Nanobody designs against PurS

The target was phosphoribosylformylglycinamidine synthase subunit PurS, from Bdellovibrionales.

Target sequence: MKVGIKIMPRDVILDTQGRAVESSMKSNGFELLSCRVGKYVEVTVASENKAEAQSQVEKMLKEGGLYNPLIEKFEIQIN

Starting nanobody, numbered sequentially along the chain: EVQLVESGGGLVQPGGSLRLSCAASGSISNILATAWYRQAPGKGRELVAGITNLGNTLYADSVKGRFTISRDNAKNTLYLQMNSLRPEDTAVYYCAFFILRSDTGEEYDYWGQGTLVTVSS

Predicted complex (target, then binder):
């Protein structure tokens, strides 16, 4: 089963990549208020049960170093 | 319902020390990380120090070596020892608990109301 993980910088953390995109868009004549850049991680687990798959991915996030909880926030996405 | 209550703020002279406490009322499980943030007048809120559920710490460069974060897991209480305080440390300090909500697979953030620290001659 494929499990998606949306990982965004926490709102109060400086997002240098988002600021770079914002600056480039403005210099090219586009208007925008802000830009935030994160990452999307897709993992495949053997489980066919959504709750079991989510629990496995939660353990990877909590224990496996998949993200830094001090500067990043995640959301698990299962269809 | 969980509430976070900060304490220990106040007026202090440059070079002084304060110890902030953040106590959680109620039951909290699935803590991912706990942190202190601060917001100076006219500025955005910034991370000061954090500690993960695995015990890893992170400090803002501006406070490293002067501030120490710690957590009492038995009491669900977060501390910030602030030494060698400077006028630039003047801000409202907020504690935050970042929690995993397993029913949604999303994080939930508990925030305190803040405690004011003023460093002034």
């Amino acid at each position: 089963m494929k499990v998606g993980i949306k990982i965004m910088p926490r709102d109060v953390i400086l997002d240098t990549q988002g600021r770079a995109v914002e600056s480039s868009m403005k210099s090219n004549g586009f208007e925008l208020l802000s830009c935030r850049v994160g990452k999307y991680v897709e993992v495949t687990v053997a489980s066919e049960n959504k709750a079991e798959a989510q629990s496995q991915v939660e353990k990877m996030l909590k224990e496996g170093g998949l993200y830094n909880p001090l500067i990043e926030k995640f959301e698990i996405q299962i269809n | 319902e969980v509430q976070l209550v900060e304490s220990g703020g106040g007026l202090v002279q440059p070079g002084g020390s304060l110890r902030l406490s953040c106590a959680a009322s109620g039951s909290i499980s699935n803590i991912l990380a706990t942190a202190w943030y601060r917001q100076a007048p006219g500025k955005g809120r910034e991370l000061v120090a954090g500690i993960t559920n695995l015990g890893n710490t992170l400090y803002a460069d501006s406070v490293k070596g002067r501030f120490t974060i710690s957590r009492d897991n038995a009491k669900n209480t977060l501390y910030l020892q602030m030494n060698s305080l400077r006028p630039e440390d003047t801000a409202v300090y907020y504690c935050a608990f970042f929690i995993l909500r397993s029913d949604t697979g999303e994080e939930y953030d508990y925030w305190g109301q803040g405690t004011l620290v003023t460093v002034s001659s």

Nothing was measured at the bench, so every structure and outcome here is a computed prediction.

The first design altered the binder by L32G, and its predicted grip on the target loosened. Leu32, in CDR1, had rested against the target's Lys62 and Phe74, whereas glycine only grazed Pro69. Removing the side chain probably left a hydrophobic patch uncovered. The starting design remained the running best.

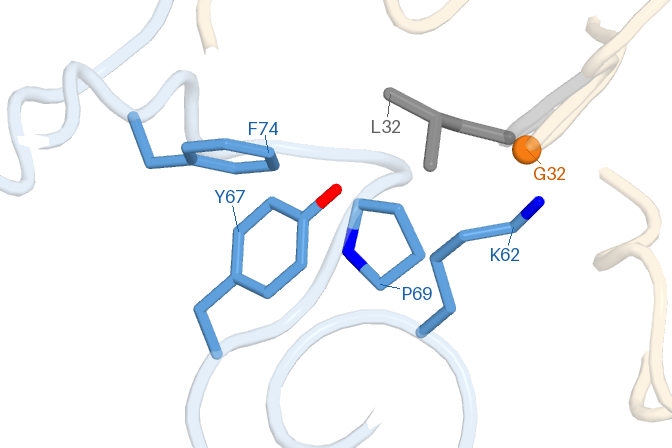
L32G near the target's Lys62, Tyr67, Pro69 and Phe74, with the old side chain gray, the new one orange and target residues blue. The close-ups each come from a single predicted structure, whose polar contacts are dashed; the description keeps to bonds found in a majority of the models.

The predicted effect of L32F on target engagement was a reduction relative to the running best. Phenylalanine kept the contacts with the target's Lys62 and Phe74 and reached Leu61 and Tyr67, while the binder's Asn53 also came against Lys62. These added contacts did not explain the loss, though the rigid ring may have fitted less comfortably than leucine. Leu32 stayed.

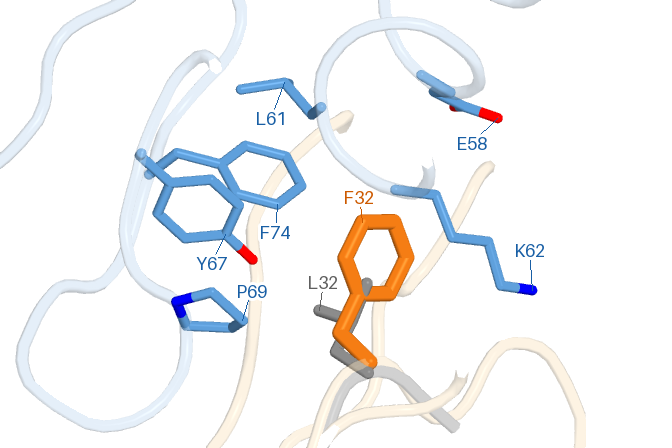
L32F among the target's Leu61, Lys62, Tyr67 and Phe74.

L58I/F98T/E106K was predicted to benefit binding and became the running best. In CDR2, Ile58 lay against the target's Leu70 as leucine had. In CDR3, Thr98 largely gave up phenylalanine's contact with the target's Arg10. Lys106 stayed beside the target's Glu75 but removed the pairing of two negative charges, a plausible source of the gain, although no mutation was isolated. Elsewhere, the binder's Leu32 gained contact with Pro69 and its Glu107 with the side of Tyr67. The gain came despite the loss of binder Arg45's contact with Val12, Glu107's hydrogen bond to the Phe74 backbone and Asp109's salt bridge to Lys73.

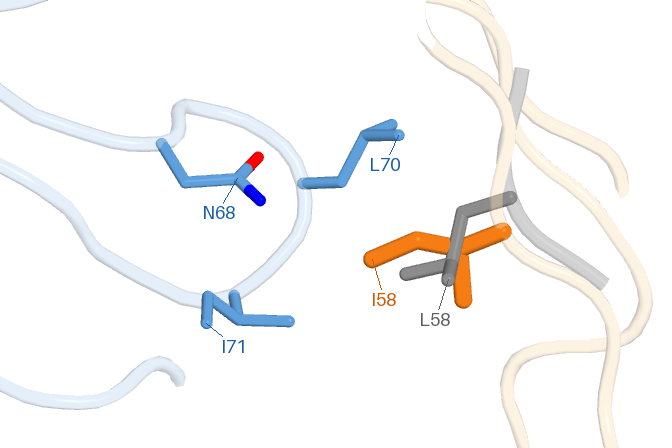
L58I beside the target's Asn68, Leu70 and Ile71.

When S102M/G105Q/D109F was applied to that new running best, predicted binding went down sharply, and no reliable complex emerged. All three positions lay in CDR3. Ser102 had hydrogen-bonded to Gln54 and Glu58 on the target's helix, Gly105 had paired backbone to backbone with Ile76, and Asp109 had formed a salt bridge with Arg10. Losing the hydroxyl and the charge could both have mattered. The design was dropped.

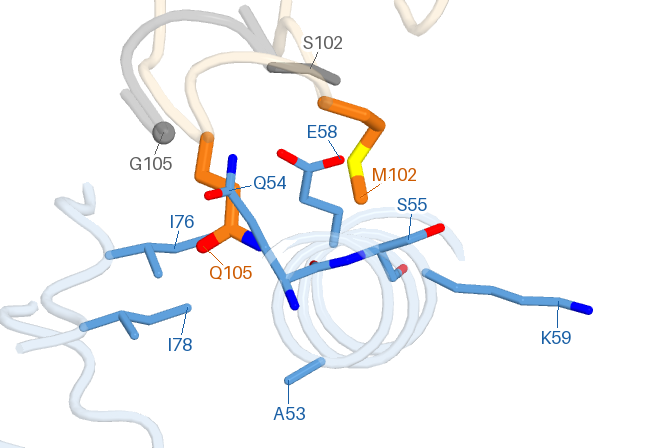
G105Q and S102M, laid onto the earlier pose, near the target's Gln54, Glu58 and Ile76.

The call for G105W was that predicted binding was down. Tryptophan preserved the backbone hydrogen bond to the target's Ile76 and added contact with Ile78, but the binder's Glu107 no longer leaned on Tyr67. The large indole may have shifted CDR3 enough to outweigh the new contact. Gly105 remained in the running best.

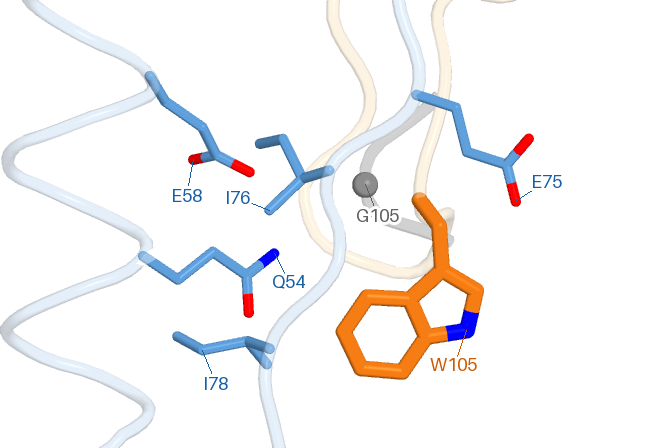
G105W beside the target's Glu75, Ile76 and Ile78.

The binder was next altered by N30L, which greatly loosened its predicted grip. Asn30, in CDR1, had hydrogen-bonded to Lys62 on the target's helix. Leucine is similar in size but has no polar group to accept a bond from lysine, and the variant could not be placed with confidence. This suggested an important polar anchor, and Asn30 was kept.

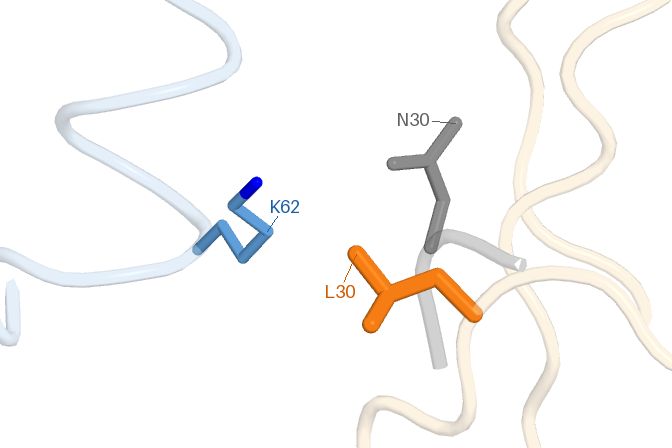
N30L next to the target's Lys62.

With I58L/L100K/S102Y, predicted target engagement was much reduced, and the binding mode was unresolved. Position 58, by the target's Leu70, merely returned to its original residue. Leu100 in CDR3 had nestled against the target's Glu58 and Phe74, so lysine brought a charge into a partly hydrophobic site. Tyrosine was probably too long to reproduce Ser102's hydrogen bond to Glu58. The causes could not be separated, and nothing was carried forward.

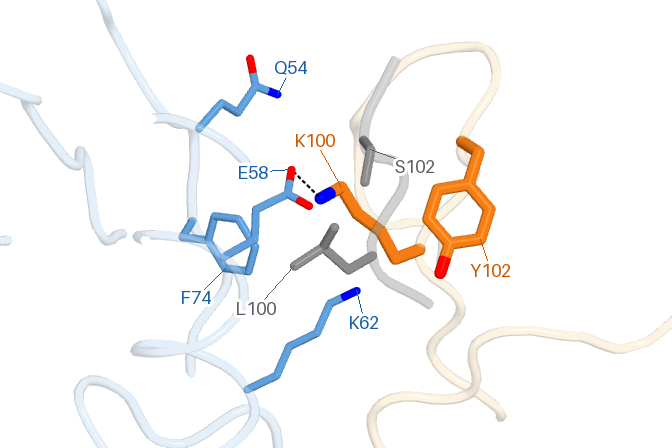
L100K and S102Y near the target's Gln54, Glu58, Lys62 and Phe74.

N56W/S102N/E107Y was predicted to be highly detrimental to binding and gave no dependable structure of the complex. Asn56 in CDR2 had only brushed the target's Leu70, whereas Ser102 had bonded to the helix. Glu107 in CDR3 had formed a salt bridge with the target's Arg10, hydrogen-bonded to Tyr67 and lain against Lys73 and Phe74. A neutral tyrosine could not supply that salt bridge, which may have contributed. The running best was unchanged.

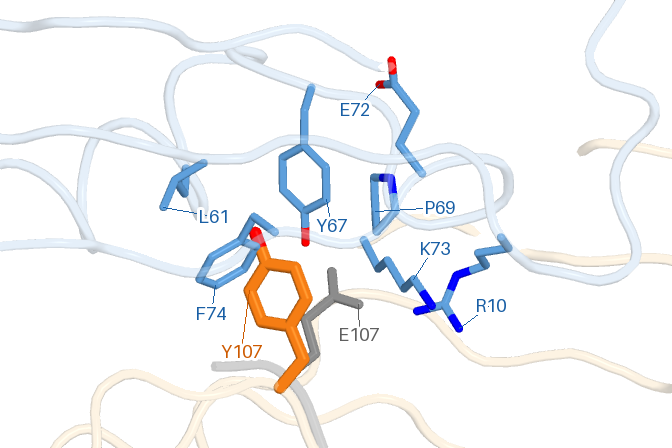
E107Y, laid onto the earlier pose, among the target's Arg10, Tyr67, Lys73 and Phe74.

Once N30Q/T52Y/E107W was applied, predicted binding fell steeply, again without a trustworthy pose. Gln30 kept an amide but lengthened the side chain that had bonded to the target's Lys62. Tyr52 put a large ring in CDR2 where threonine had fitted against the target's Pro69 and Leu70, and Trp107 removed the charge facing Arg10. Crowding and lost polar bonds were both plausible, and the design was set aside.

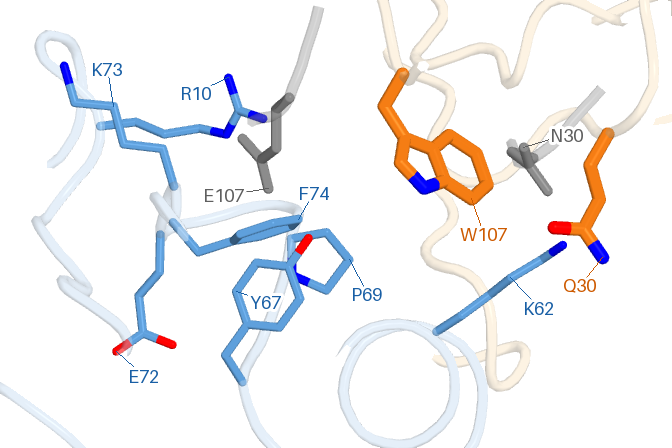
E107W and N30Q, laid onto the earlier pose, near the target's Arg10, Lys62, Tyr67 and Phe74.

For E107D, the call was a rise in predicted binding. Aspartate kept the salt bridge with the target's Arg10 and the contacts with Lys73 and Phe74. It gave up the interactions with Tyr67 but restored a hydrogen bond to the Phe74 backbone. The shorter side chain seemed to seat the same charge better against the target's strand. This design became the running best.

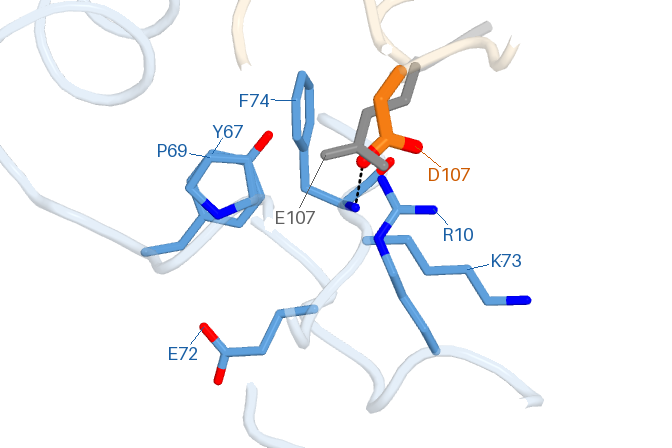
E107D among the target's Arg10, Tyr67, Lys73 and Phe74.

Altering that binder by N30S/L32Y/G105D weakened its predicted grip severely and left its position on the target uncertain. Ser30 may have been too short to reach the target's Lys62. Tyr32 put a ring where leucine had touched Lys62 and Pro69, echoing the unfavorable phenylalanine. Asp105, at the backbone pairing with the target's Ile76, added negative charge not far from Glu75. None of these mutations was kept.

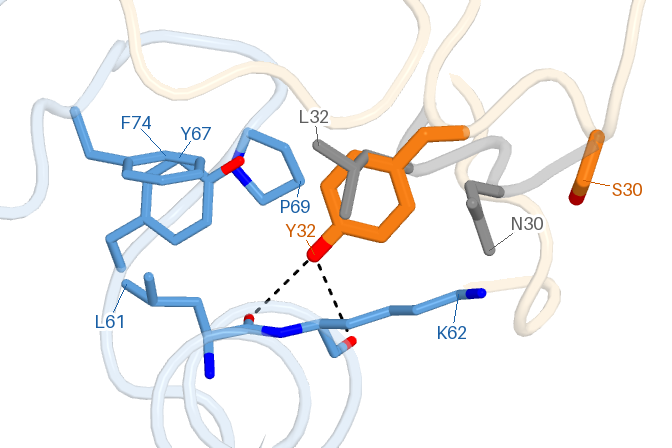
L32Y and N30S near the target's Lys62, Tyr67, Pro69 and Phe74.

The modelled effect of A35R/I51D/S102T on engagement was a large reduction. Arg35 in CDR1 gained a hydrogen bond to the target's Pro69 backbone and contact with Leu70, but brought its positive charge close to Arg10. Asp51 in CDR2 remained marginal to Leu70 while replacing a hydrophobic residue that probably supported the nanobody's fold. Thr102 kept the backbone bond to Gln54 but only touched Glu58, losing that hydrogen bond. The binder's Leu100 gained contact with Lys62, and its Ala33 lost Leu70. The running best stood.

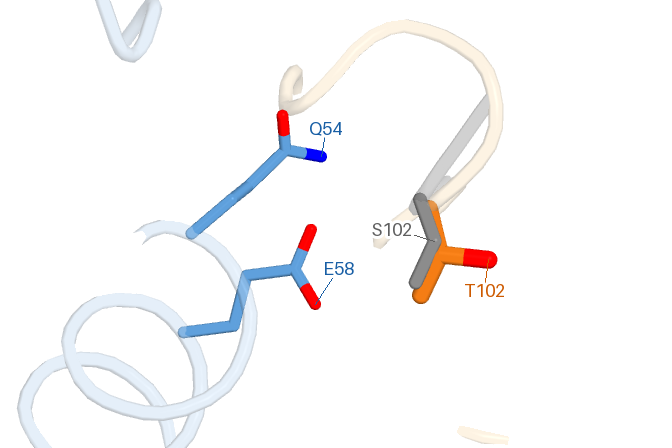
S102T beside the target's Gln54 and Glu58.

S29T/D103E/G105F was predicted to be beneficial for binding and took over as the running best. Neither position 29 in CDR1 nor position 103 in CDR3 made steady target contact, before or after. Phe105 kept the backbone bond to the target's Ile76 and laid its ring against Gln54 and Ile76, while the binder's Asp107 gained a hydrogen bond to Tyr67. The ring, settling differently from the earlier tryptophan, was a plausible contributor, but it was not tested alone.

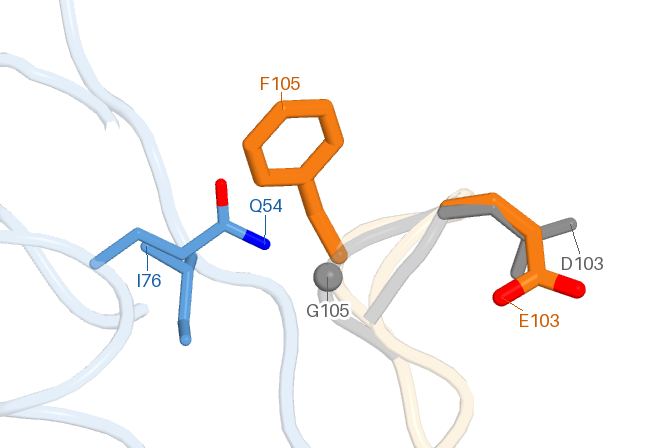
G105F and D103E with the target's Gln54 and Ile76.

When K106P was introduced, predicted binding dropped heavily, and no convincing complex was found. Lys106 had lain along the target's Glu75, between binder residues 105 and 107, which both bonded to the backbone of that strand. Proline removed the positive side chain and restricted the main chain, probably disturbing this pairing. Lys106 was retained.

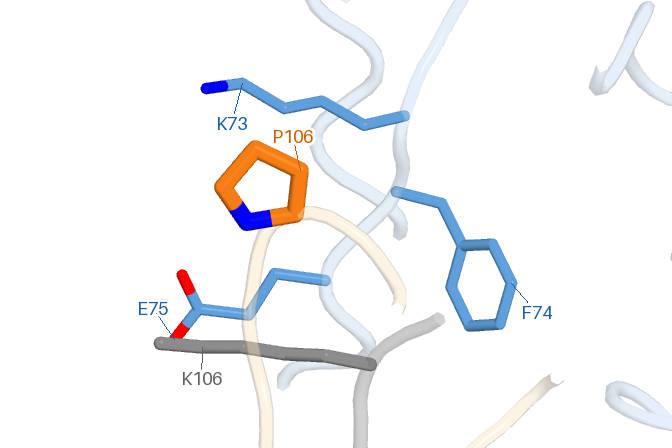
K106P, laid onto the earlier pose, by the target's Lys73, Phe74 and Glu75.

The call on L32V/I51L/S102V was that predicted binding was far down. Val32 still met the target's Lys62 and Pro69, and Leu51 remained at the fringe of Leu70. Val102 touched Glu58 but lost serine's hydrogen bonds to the helix, and the binder's Asp107 lost its bond to the Phe74 backbone. The clearest changes were thus in CDR3, although the blame could not be assigned. The design was discarded.

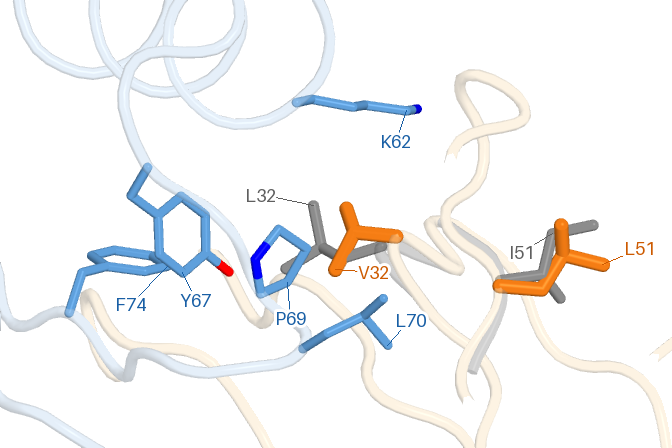
L32V and I51L near the target's Lys62, Pro69 and Leu70.

The binder was then altered by N30L/L100F/F105Y, and its predicted hold became much weaker, with no settled pose. Phe100 enlarged the residue facing the target's Glu58 and Phe74, and Tyr105 added a hydroxyl to the ring by Gln54 and Ile76. Because N30L, removing the bond to Lys62, had been very damaging alone, little could be learned about the other two. The running best was kept.

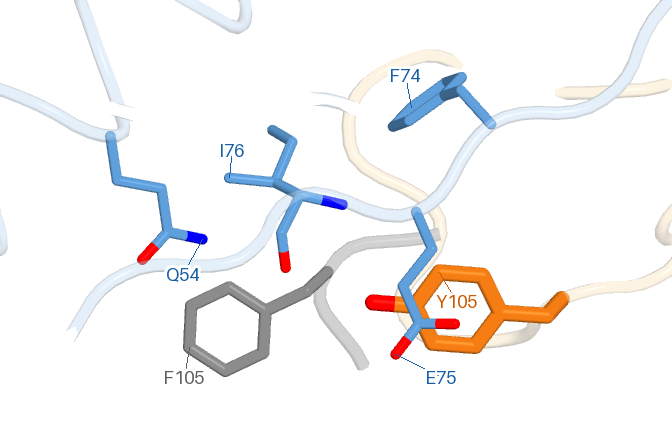
F105Y, laid onto the earlier pose, near the target's Gln54, Glu75 and Ile76.

Under F105L/K106M/D109P, predicted engagement fell far below the running best, and the complex could not be modelled reliably. Leu105 removed the ring against the target's Gln54 and Ile76, and Met106 removed the positive charge beside Glu75. Pro109 eliminated an acid paired with Arg10 and may also have distorted CDR3. These mutations were not adopted.

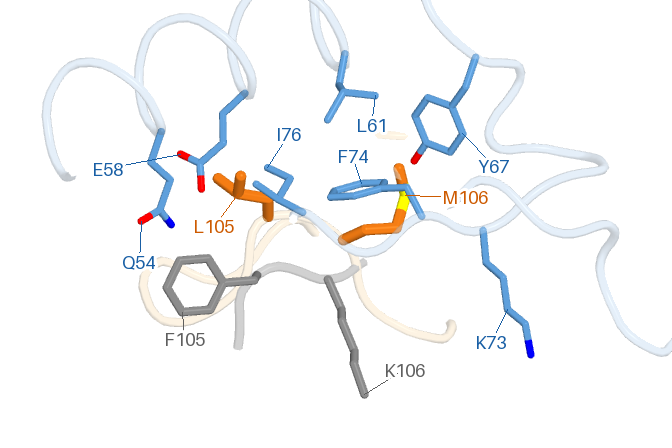
F105L and K106M, laid onto the earlier pose, near the target's Gln54, Phe74 and Ile76.

N53E was predicted to be strongly detrimental to binding. In the running best, Asn53 in CDR2 hydrogen-bonded to the backbone of the target's Lys62. Glutamate cannot donate a hydrogen bond to a backbone carbonyl, and it scarcely reached Lys62 despite the opposite charge. The binder's Thr98 also lost a hydrogen bond to Arg10, and Asp107 lost those to Tyr67 and the Phe74 backbone, suggesting a wider shift. Asn53 stayed.

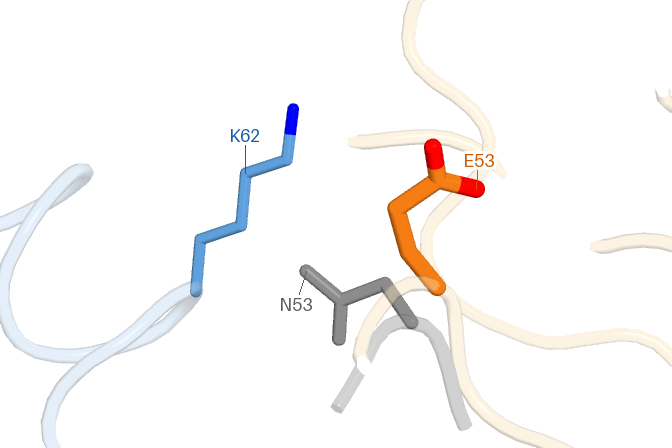
N53E next to the target's Lys62.

The overall best design carried S29T/L58I/F98T/D103E/G105F/E106K/E107D. Its predicted binding was far better than the start's, with moderate confidence in the modelled interface.

Final sequence: EVQLVESGGGLVQPGGSLRLSCAASGSITNILATAWYRQAPGKGRELVAGITNLGNTIYADSVKGRFTISRDNAKNTLYLQMNSLRPEDTAVYYCAFTILRSETFKDYDYWGQGTLVTVSS

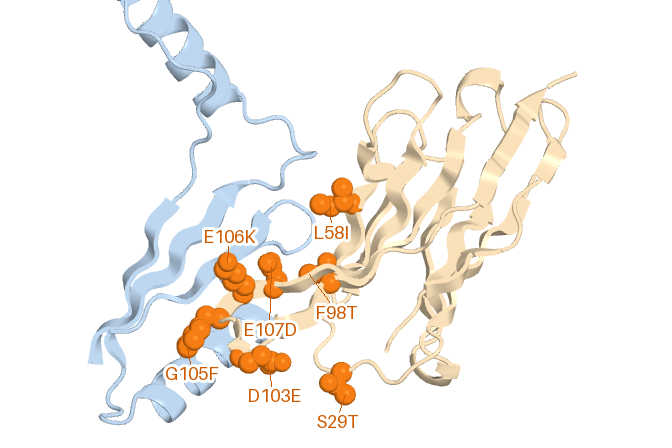
The final complex, with the target pale blue, the binder pale orange and side chains that differ from the start as orange spheres.

The predictions favored a CDR3 paired with the target's strand from Lys73 to Ile76. Asp107, facing Arg10 and the Phe74 backbone, was the only improvement isolated by a single mutation. Phe105 against Gln54 and Ile76, Lys106 beside Glu75 and Thr98 near Arg10 arrived in favorable combinations. Asp109 at Arg10 and Ser102 at Gln54 and Glu58 appeared worth keeping, though they were only replaced alongside other residues.

Around the target's Lys62, the predictions favored the neutral amides of binder Asn30 and Asn53, with a medium aliphatic side chain at 32. Binder Leu100 covered Phe74, and Ala33, Thr52 and Ile58 covered the Pro69 and Leu70 loop. They disfavored glycine or phenylalanine at 32, leucine at 30, glutamate at 53, tryptophan at 105 and proline at 106. Designs that placed a positive charge near Arg10, or removed an acid facing it, also fared poorly in combination.